Client: How does this 92-residue minibinder sit on its target, a DUF2867 domain-containing protein?

Target: MTDKRAGTPHGDGPHGEGPGADGPSDGGPATGGPAGGGPAGGGPSALDGVIPTWDRRERHRLPVSADAGTVIRAAEELTWGEVPSFRRTMAAAGMGRVRFSRERPVLSMFLDNGFRMLHRSEDQLVVGGIERISRKQPIVAMGEEPAAEFRDFEAPSHILIAFDFRYADGVLTTETRVRCTDAKARRLFGAYWFVIRPGSGAIRHIWLRGIRRRVLRGQDGLQSGAR

Starting design: DDDDLLDSLSLSSSSSSYSFFNDDAFRDFLDAVRGFFDDPDSFSPREARRLLADARMYFLLEPFGEGPYGIRLFLLYLKVRRKVRRYLRRRR

Folding the sequences together gives this model.
Amino acid sequence: MTDKRAGTPHGDGPHGEGPGADGPSDGGPATGGPAGGGPAGGGPSALDGVIPTWDRRERHRLPVSADAGTVIRAAEELTWGEVPSFRRTMAAAGMGRVRFSRERPVLSMFLDNGFRMLHRSEDQLVVGGIERISRKQPIVAMGEEPAAEFRDFEAPSHILIAFDFRYADGVLTTETRVRCTDAKARRLFGAYWFVIRPGSGAIRHIWLRGIRRRVLRGQDGLQSGAR
Amino acid sequence: DDDDLLDSLSLSSSSSSYSFFNDDAFRDFLDAVRGFFDDPDSFSPREARRLLADARMYFLLEPFGEGPYGIRLFLLYLKVRRKVRRYLRRRR
């Protein structure tokens, strides 16, 4: 006699939504050596083309079901008004010191302040800047070939920072790479990175979720025929 | 050197809008830091502690860690912290 269907204990009962998708990864000093890739990471990225070696690396990813062009355009156009959880996180740090223009793109924080779009294609974009350690000089101004100038930059006492948004196989990935051009820069940035790393990772997840929300909202608008 | 750091942050504030910070508040903060560096004794201990708290907040508010001026804000915080701690120690 088969008694009951009690052969499987409850495996799906309790609800515990885990915290965010992936935690920040600890990027030790590495010279361009990612471990082997699955199909989603098989081809070289545009980020590899402008910063193939680094001292620090951090990567985050989030599933998004849409065409690549829509996802990357959303990453480019996402505004501060579209990331309310990011605004709430910053309110604890001090209102009155921070001002959000709700209509400005989040990327404008970089692009209006000396960082450049180093690559923009259907399925990825790369933004990067070169920061001088010198107290007198701000960010290095790049000319008409910013990707090549960034890639080939070697002057000591600088910090090269680049990050991307890349879409492949239903997954949006963002990766940040930092390369310091001498030992002094490396030591200083290491101290800085140690302090800010936990918050930086959380902010990246919030950023990715904002992009996904914008993508999904645009799809709802098209399907409803709100024309 | 201290003037160079403050000048680089002031030039960034005036020549291109750093859209994340309130421009007036950030300029007032940098002016207060310059005043404290020039004449610490014109500040009360409460004002000096507030200045250090503000320096910490601006450094930590750089939201992506690798933003355009994050390392300069970190250097400023370290300098403000050192000078405020020395100032408070003298007044004990």

Consultant: Binder Leu61 and the loop carrying Phe64 and Pro68 lie against largely hydrophobic surface, while Phe59, Ile71 and Phe74 gather around target Tyr192. Another binder loop makes backbone hydrogen bonds with target Arg97 and Arg99. All structures and binding effects here are computed, not measured. Each design edits the best binder so far, called the reference.

Client: What about Y18W, L61T and F64W? Tyr18 touches target Met109, Leu61 meets Met90 and Ala93, and Phe64 reaches Phe110 and Trp207.

Consultant: The design comes out behind in the prediction, with no reliable placement. Threonine may cover too little hydrophobic surface, or either tryptophan may crowd its neighbors.

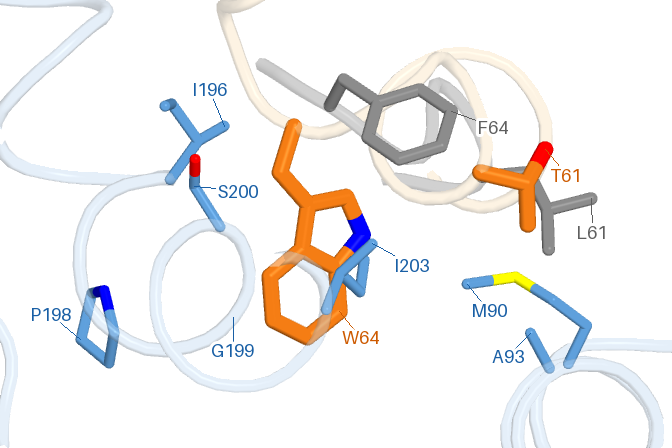
F64W and L61T overlaid on the reference pose near target Met90, Ala93 and Ile203, with old side chains gray, new ones orange and target residues blue. These views use one predicted model apiece and draw its polar contacts as dashes; the description keeps to bonds found in a majority of the models.

Client: And L75Q? Leu75, in the binder's fourth helix, rests against target Leu188.

Consultant: It is favored by the calculation and becomes the reference. Gln75 keeps that contact, while binder Glu66 and Phe74 gain others. Glutamine may suit a partly exposed site, offering packing with a polar tip.

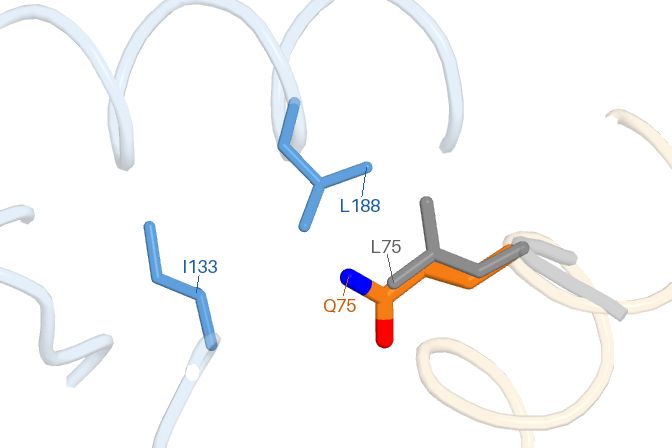
L75Q beside target Ile133 and Leu188.

Client: What of F21Q, L60F and P68G? Phe21 and Leu60 only graze the target, while Pro68 nestles against its Met109, Phe110, Asn113 and Phe115.

Consultant: The combination is strongly disfavored, and its binding mode is uncertain. Glycine plausibly sacrifices both packing and loop rigidity, though its effect is not isolated.

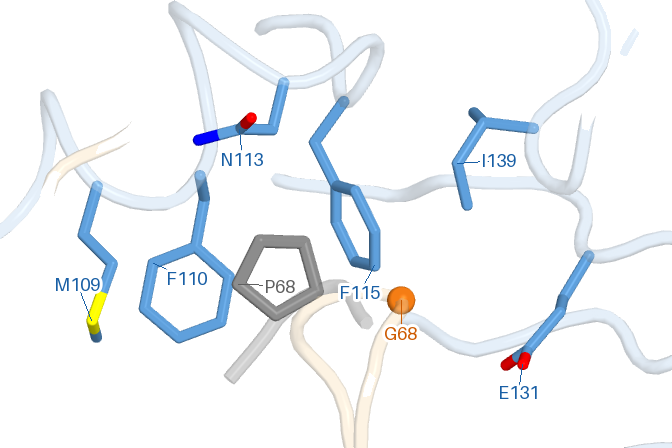
P68G near target Phe110, Asn113 and Phe115.

Client: How about S16A, F59Y and I71K? Ser16 has no lasting contact, Phe59 touches target Tyr192, Val195 and Ile196, and Ile71 meets target Ile159 and Phe189.

Consultant: They come out far behind, without a dependable pose. Burying lysine's charge among hydrophobic residues is a likely cost, and tyrosine's hydroxyl could add to it.

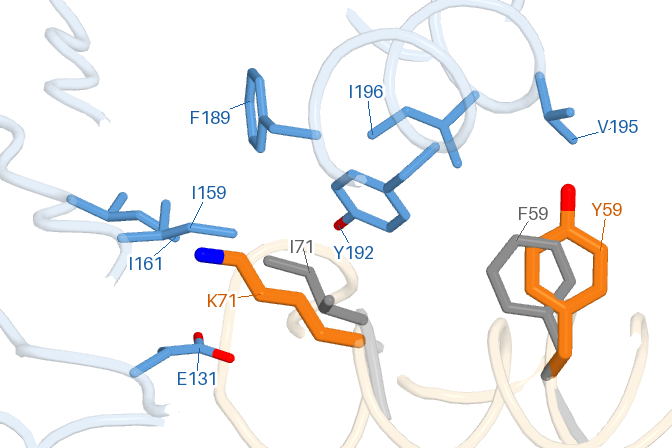
I71K and F59Y overlaid on the reference pose near target Phe189, Tyr192 and Ile196.

Client: And M57F, E66N and I71S? Met57 touches target Arg97, Glu66 forms a salt bridge with target Arg204, and Ile71 occupies its hydrophobic patch.

Consultant: This set is predicted to be highly deleterious, and no convincing complex emerges. Ile71 again turns polar, a possible common cause, but losing Glu66's charge or enlarging residue 57 may matter too.

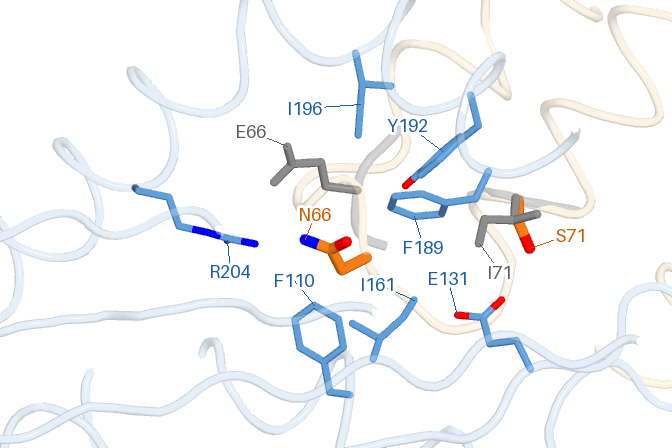
E66N and I71S overlaid on the reference pose near target Phe189, Tyr192 and Arg204.

Client: What about N22D, M57L and E66Y? Asn22 and Met57 both contact target Arg97, and Glu66 bonds to target Ser200 and Arg204.

Consultant: The design comes out ahead, and all three edits carry forward. Asp22 keeps the backbone bond and adds a salt bridge to target Arg99, while Leu57 still touches Arg97. Tyr66 hydrogen-bonds to target Glu58 and lies against Thr176, Val178, Phe189 and Trp193. A ring with a polar tip seems suited to that pocket, though the credit may be shared.

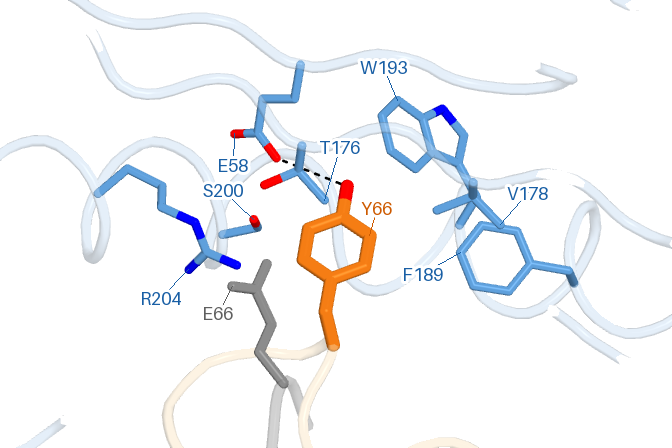
E66Y among target Glu58, Phe189, Trp193 and Arg204.

Client: And D22G, P68F and R72S? Asp22 pairs with target Arg99, Pro68 touches Phe110 and Phe115, and Arg72 bonds to the target backbone at Arg132 and Arg135.

Consultant: The calculation heavily disfavors them and cannot place the binder with confidence. Lost polar contacts and a bulky ring in proline's place could each contribute.

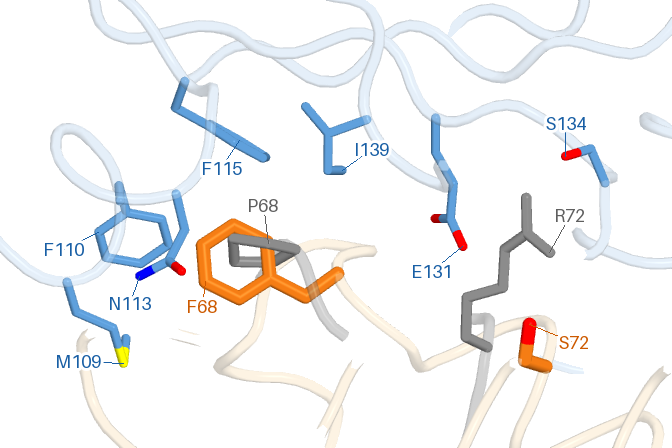
P68F and R72S near target Phe110, Phe115 and Ser134.

Client: What does S19D do? Ser19, in a loop, just brushes target Arg99 and Ser101.

Consultant: It is predicted to be neutral, so the reference stands. Asp19 hydrogen-bonds to target Ser101 and touches Arg104, perhaps only repaying the cost of shedding water.

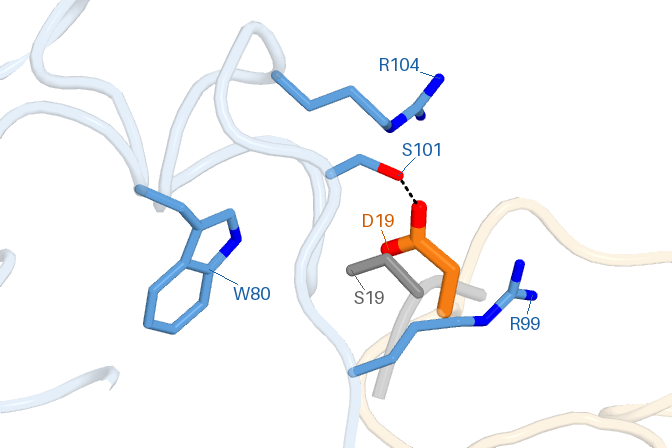
S19D beside target Ser101 and Arg104.

Client: Suppose S19D comes with D23E and D28S, at second-helix positions lacking steady target contacts?

Consultant: The prediction is again about level, and none is kept. Asp19 now forms a salt bridge with target Arg104, while the other two stay disengaged. An extra charge pair here apparently adds little.

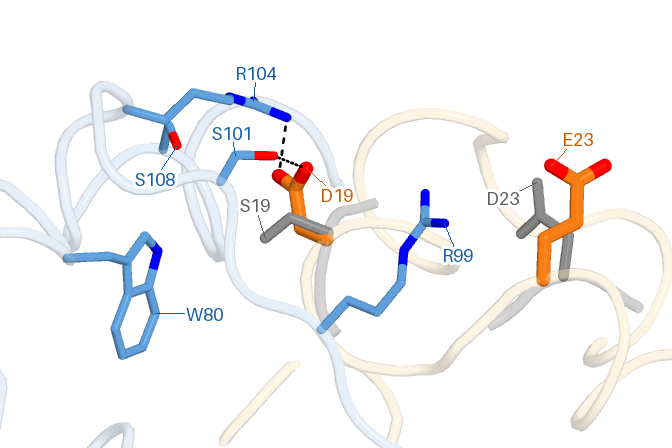
S19D and D23E, with target Arg99, Ser101 and Arg104.

Client: What about S8E, Y58W and P63F? Ser8 touches target Lys136 and Pro138, Tyr58 meets Arg97, and Pro63 lies against Phe86 and Met109.

Consultant: This design falls far behind, with no trustworthy pose. All three side chains grow, so crowding is plausible, as is a reshaped loop without proline.

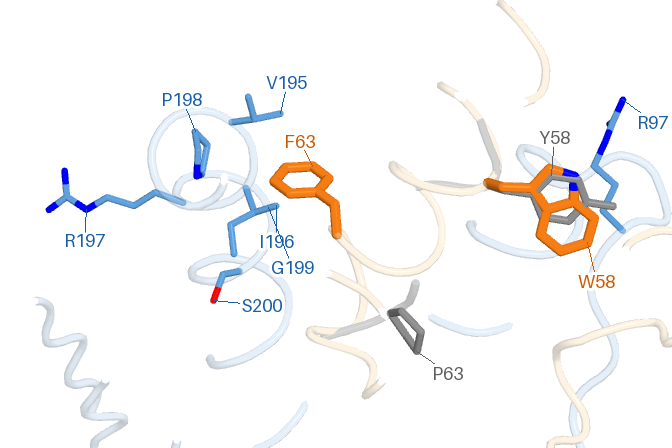
P63F and Y58W overlaid on the reference pose, with target Arg97, Ile196 and Pro198.

Client: And Y66M, Y69R and Q75W? Tyr66 fills its pocket, Tyr69 hydrogen-bonds to target Asn113, and Gln75 now bonds to the backbone of target Ile133.

Consultant: Together they are predicted to be deleterious. Met66 retains only target Arg204, Arg69 finds no steady partner, and Trp75 touches target Leu188 without the backbone bond. Lost hydrogen bonds and an emptier pocket probably explain it.

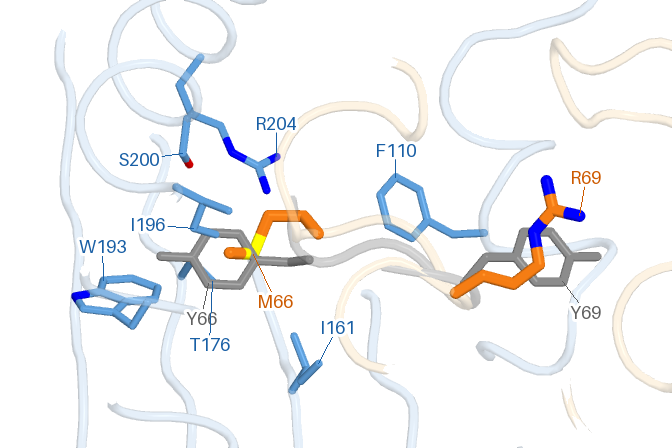
Y66M and Y69R, with target Thr176, Trp193 and Arg204.

Client: How does P68R fare alone, given proline's contacts with target Phe110, Asn113 and Phe115?

Consultant: It is disfavored by the calculation. Arg68 touches target Asn113 and Ile139 but leaves both phenylalanines, suggesting that a compact nonpolar ring fits them better than a long charged chain.

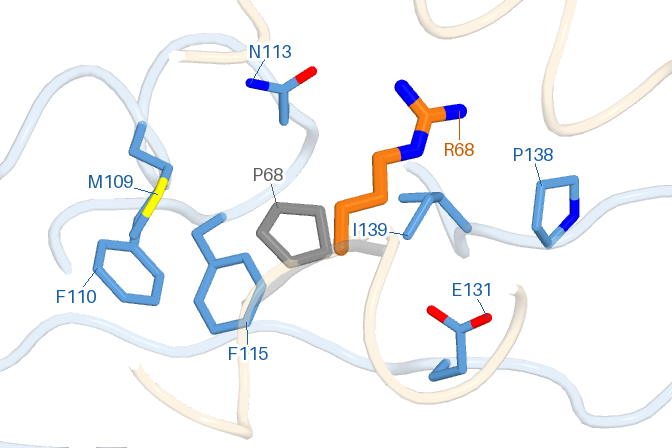
P68R near target Phe110, Asn113, Phe115 and Ile139.

Client: And F74R? Phe74, in the fourth helix, covers target Leu188, Ala191 and Tyr192.

Consultant: That single edit comes out far behind in the prediction. Arg74 still reaches Ala191 and Tyr192 but loses Leu188, and binder Ile71 and Gln75 lose contacts too. The ring likely steadies this helix on a patch unsuited to charge.

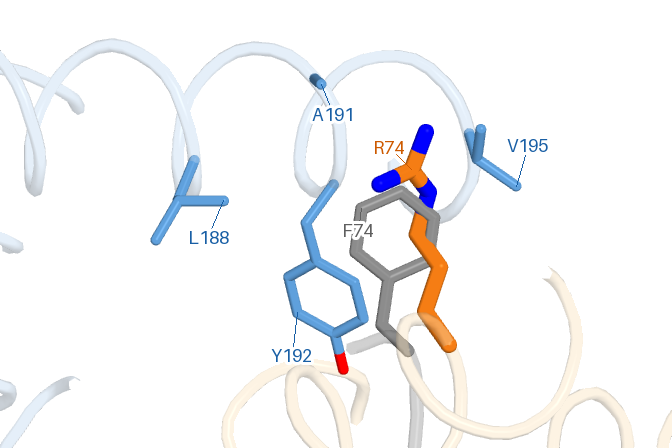
F74R against target Leu188, Ala191 and Tyr192.

Client: What of F21G, L61Y and F64V? Phe21 touches target Val98, Leu61 lies among Met90, Ala93, Gly94, Arg97 and Val98, and Phe64 occupies a pocket including target Trp80, Phe110 and Trp207.

Consultant: The calculation disfavors this design. Gly21 makes scant contact, Tyr61 keeps only target Met90 and Ala93, and Val64 stays in the pocket but loses Trp80. Binder Phe20 also loses its backbone bond to target Arg99, so the cost may be spread across sites.

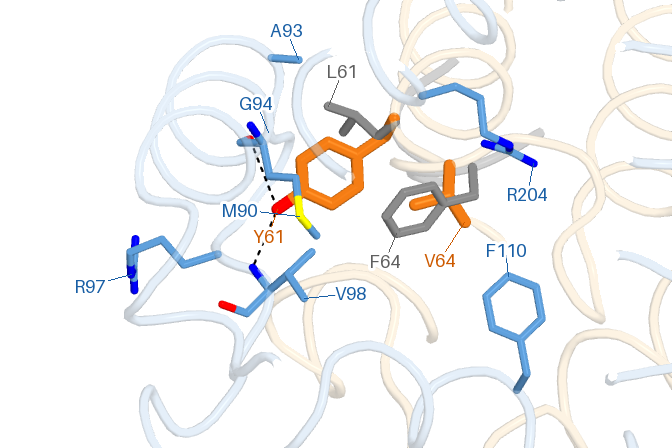
F64V and L61Y near target Met90, Ala93 and Phe110.

Client: And F64L alone, in that same pocket?

Consultant: The prediction is essentially unchanged, and Phe64 stays. Leucine keeps most contacts, including target Trp80, Phe110 and Trp207, plus the bond from its backbone to Arg204. Hydrophobic bulk seems to matter more here than aromaticity.

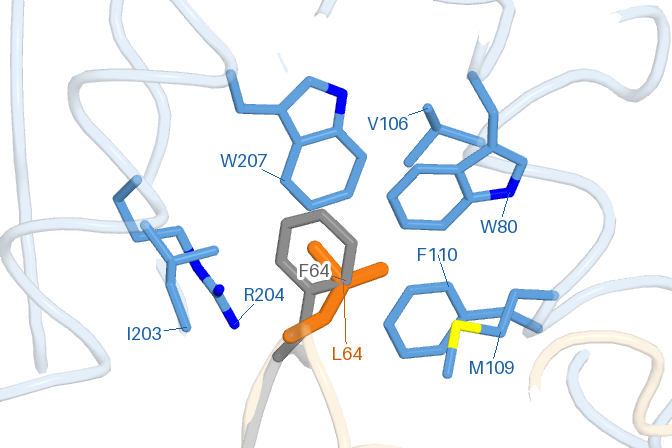
F64L among target Trp80, Phe110 and Trp207.

Client: What about V33A, L52E and E62V? Val33 and Leu52 sit in helices without steady target contacts, and loop residue Glu62 skims target Met109.

Consultant: They are predicted to be beneficial, giving a new reference. None of the new side chains steadily engages the target. Elsewhere, binder Tyr69 gains target Ile139, and Arg72 bonds to the backbone of target Lys136. The effect may be indirect; contacts at the edited positions do not explain it.

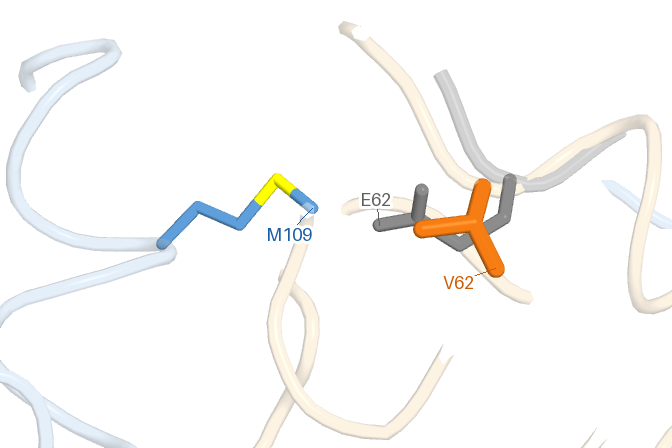
E62V near target Met109.

Client: Which design is best overall?

Consultant: That one, which comes out far ahead of the start with a confidently predicted interface. It carries N22D, V33A, L52E, M57L, E62V, E66Y and L75Q.

Final design: DDDDLLDSLSLSSSSSSYSFFDDDAFRDFLDAARGFFDDPDSFSPREARRLEADARLYFLLVPFGYGPYGIRLFQLYLKVRRKVRRYLRRRR

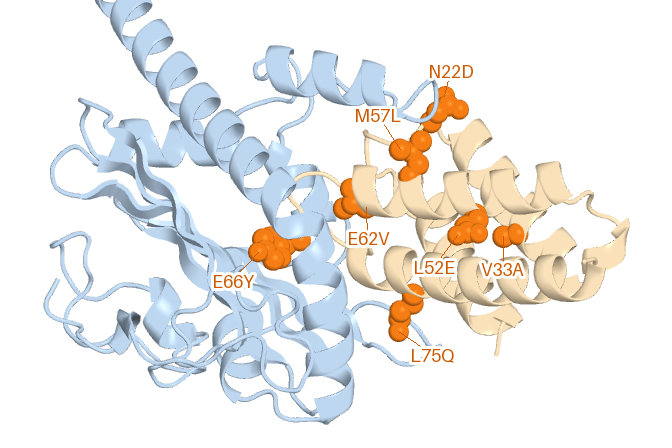
The final complex, with the target pale blue, the binder pale orange and side chains changed from the start as orange spheres.

Client: So what does this target want from a binder?

Consultant: The predictions favor hydrophobic packing bordered by hydrogen bonds. Single edits give the clearest guidance on binder positions: phenylalanine over arginine at 74, proline over arginine at 68, phenylalanine or leucine at 64, and glutamine over leucine at 75.

Combined edits suggest, less firmly, keeping nonpolar Phe59, Leu61, Pro63 and Ile71, with Tyr66 reaching through its pocket to target Glu58. At the edges, the favored design pairs Arg72 with the target backbone, keeps the backbone bonds of Phe20 and Asp22, and places Asp22 and Asp54 beside target arginines.

The calculation disfavors long charged side chains on the hydrophobic patches at binder positions 68 and 74, and combinations that make 71 polar or replace Pro63 or Pro68. Extra polar contacts at 19 bring no predicted gain, so preserving the hydrophobic fit comes first.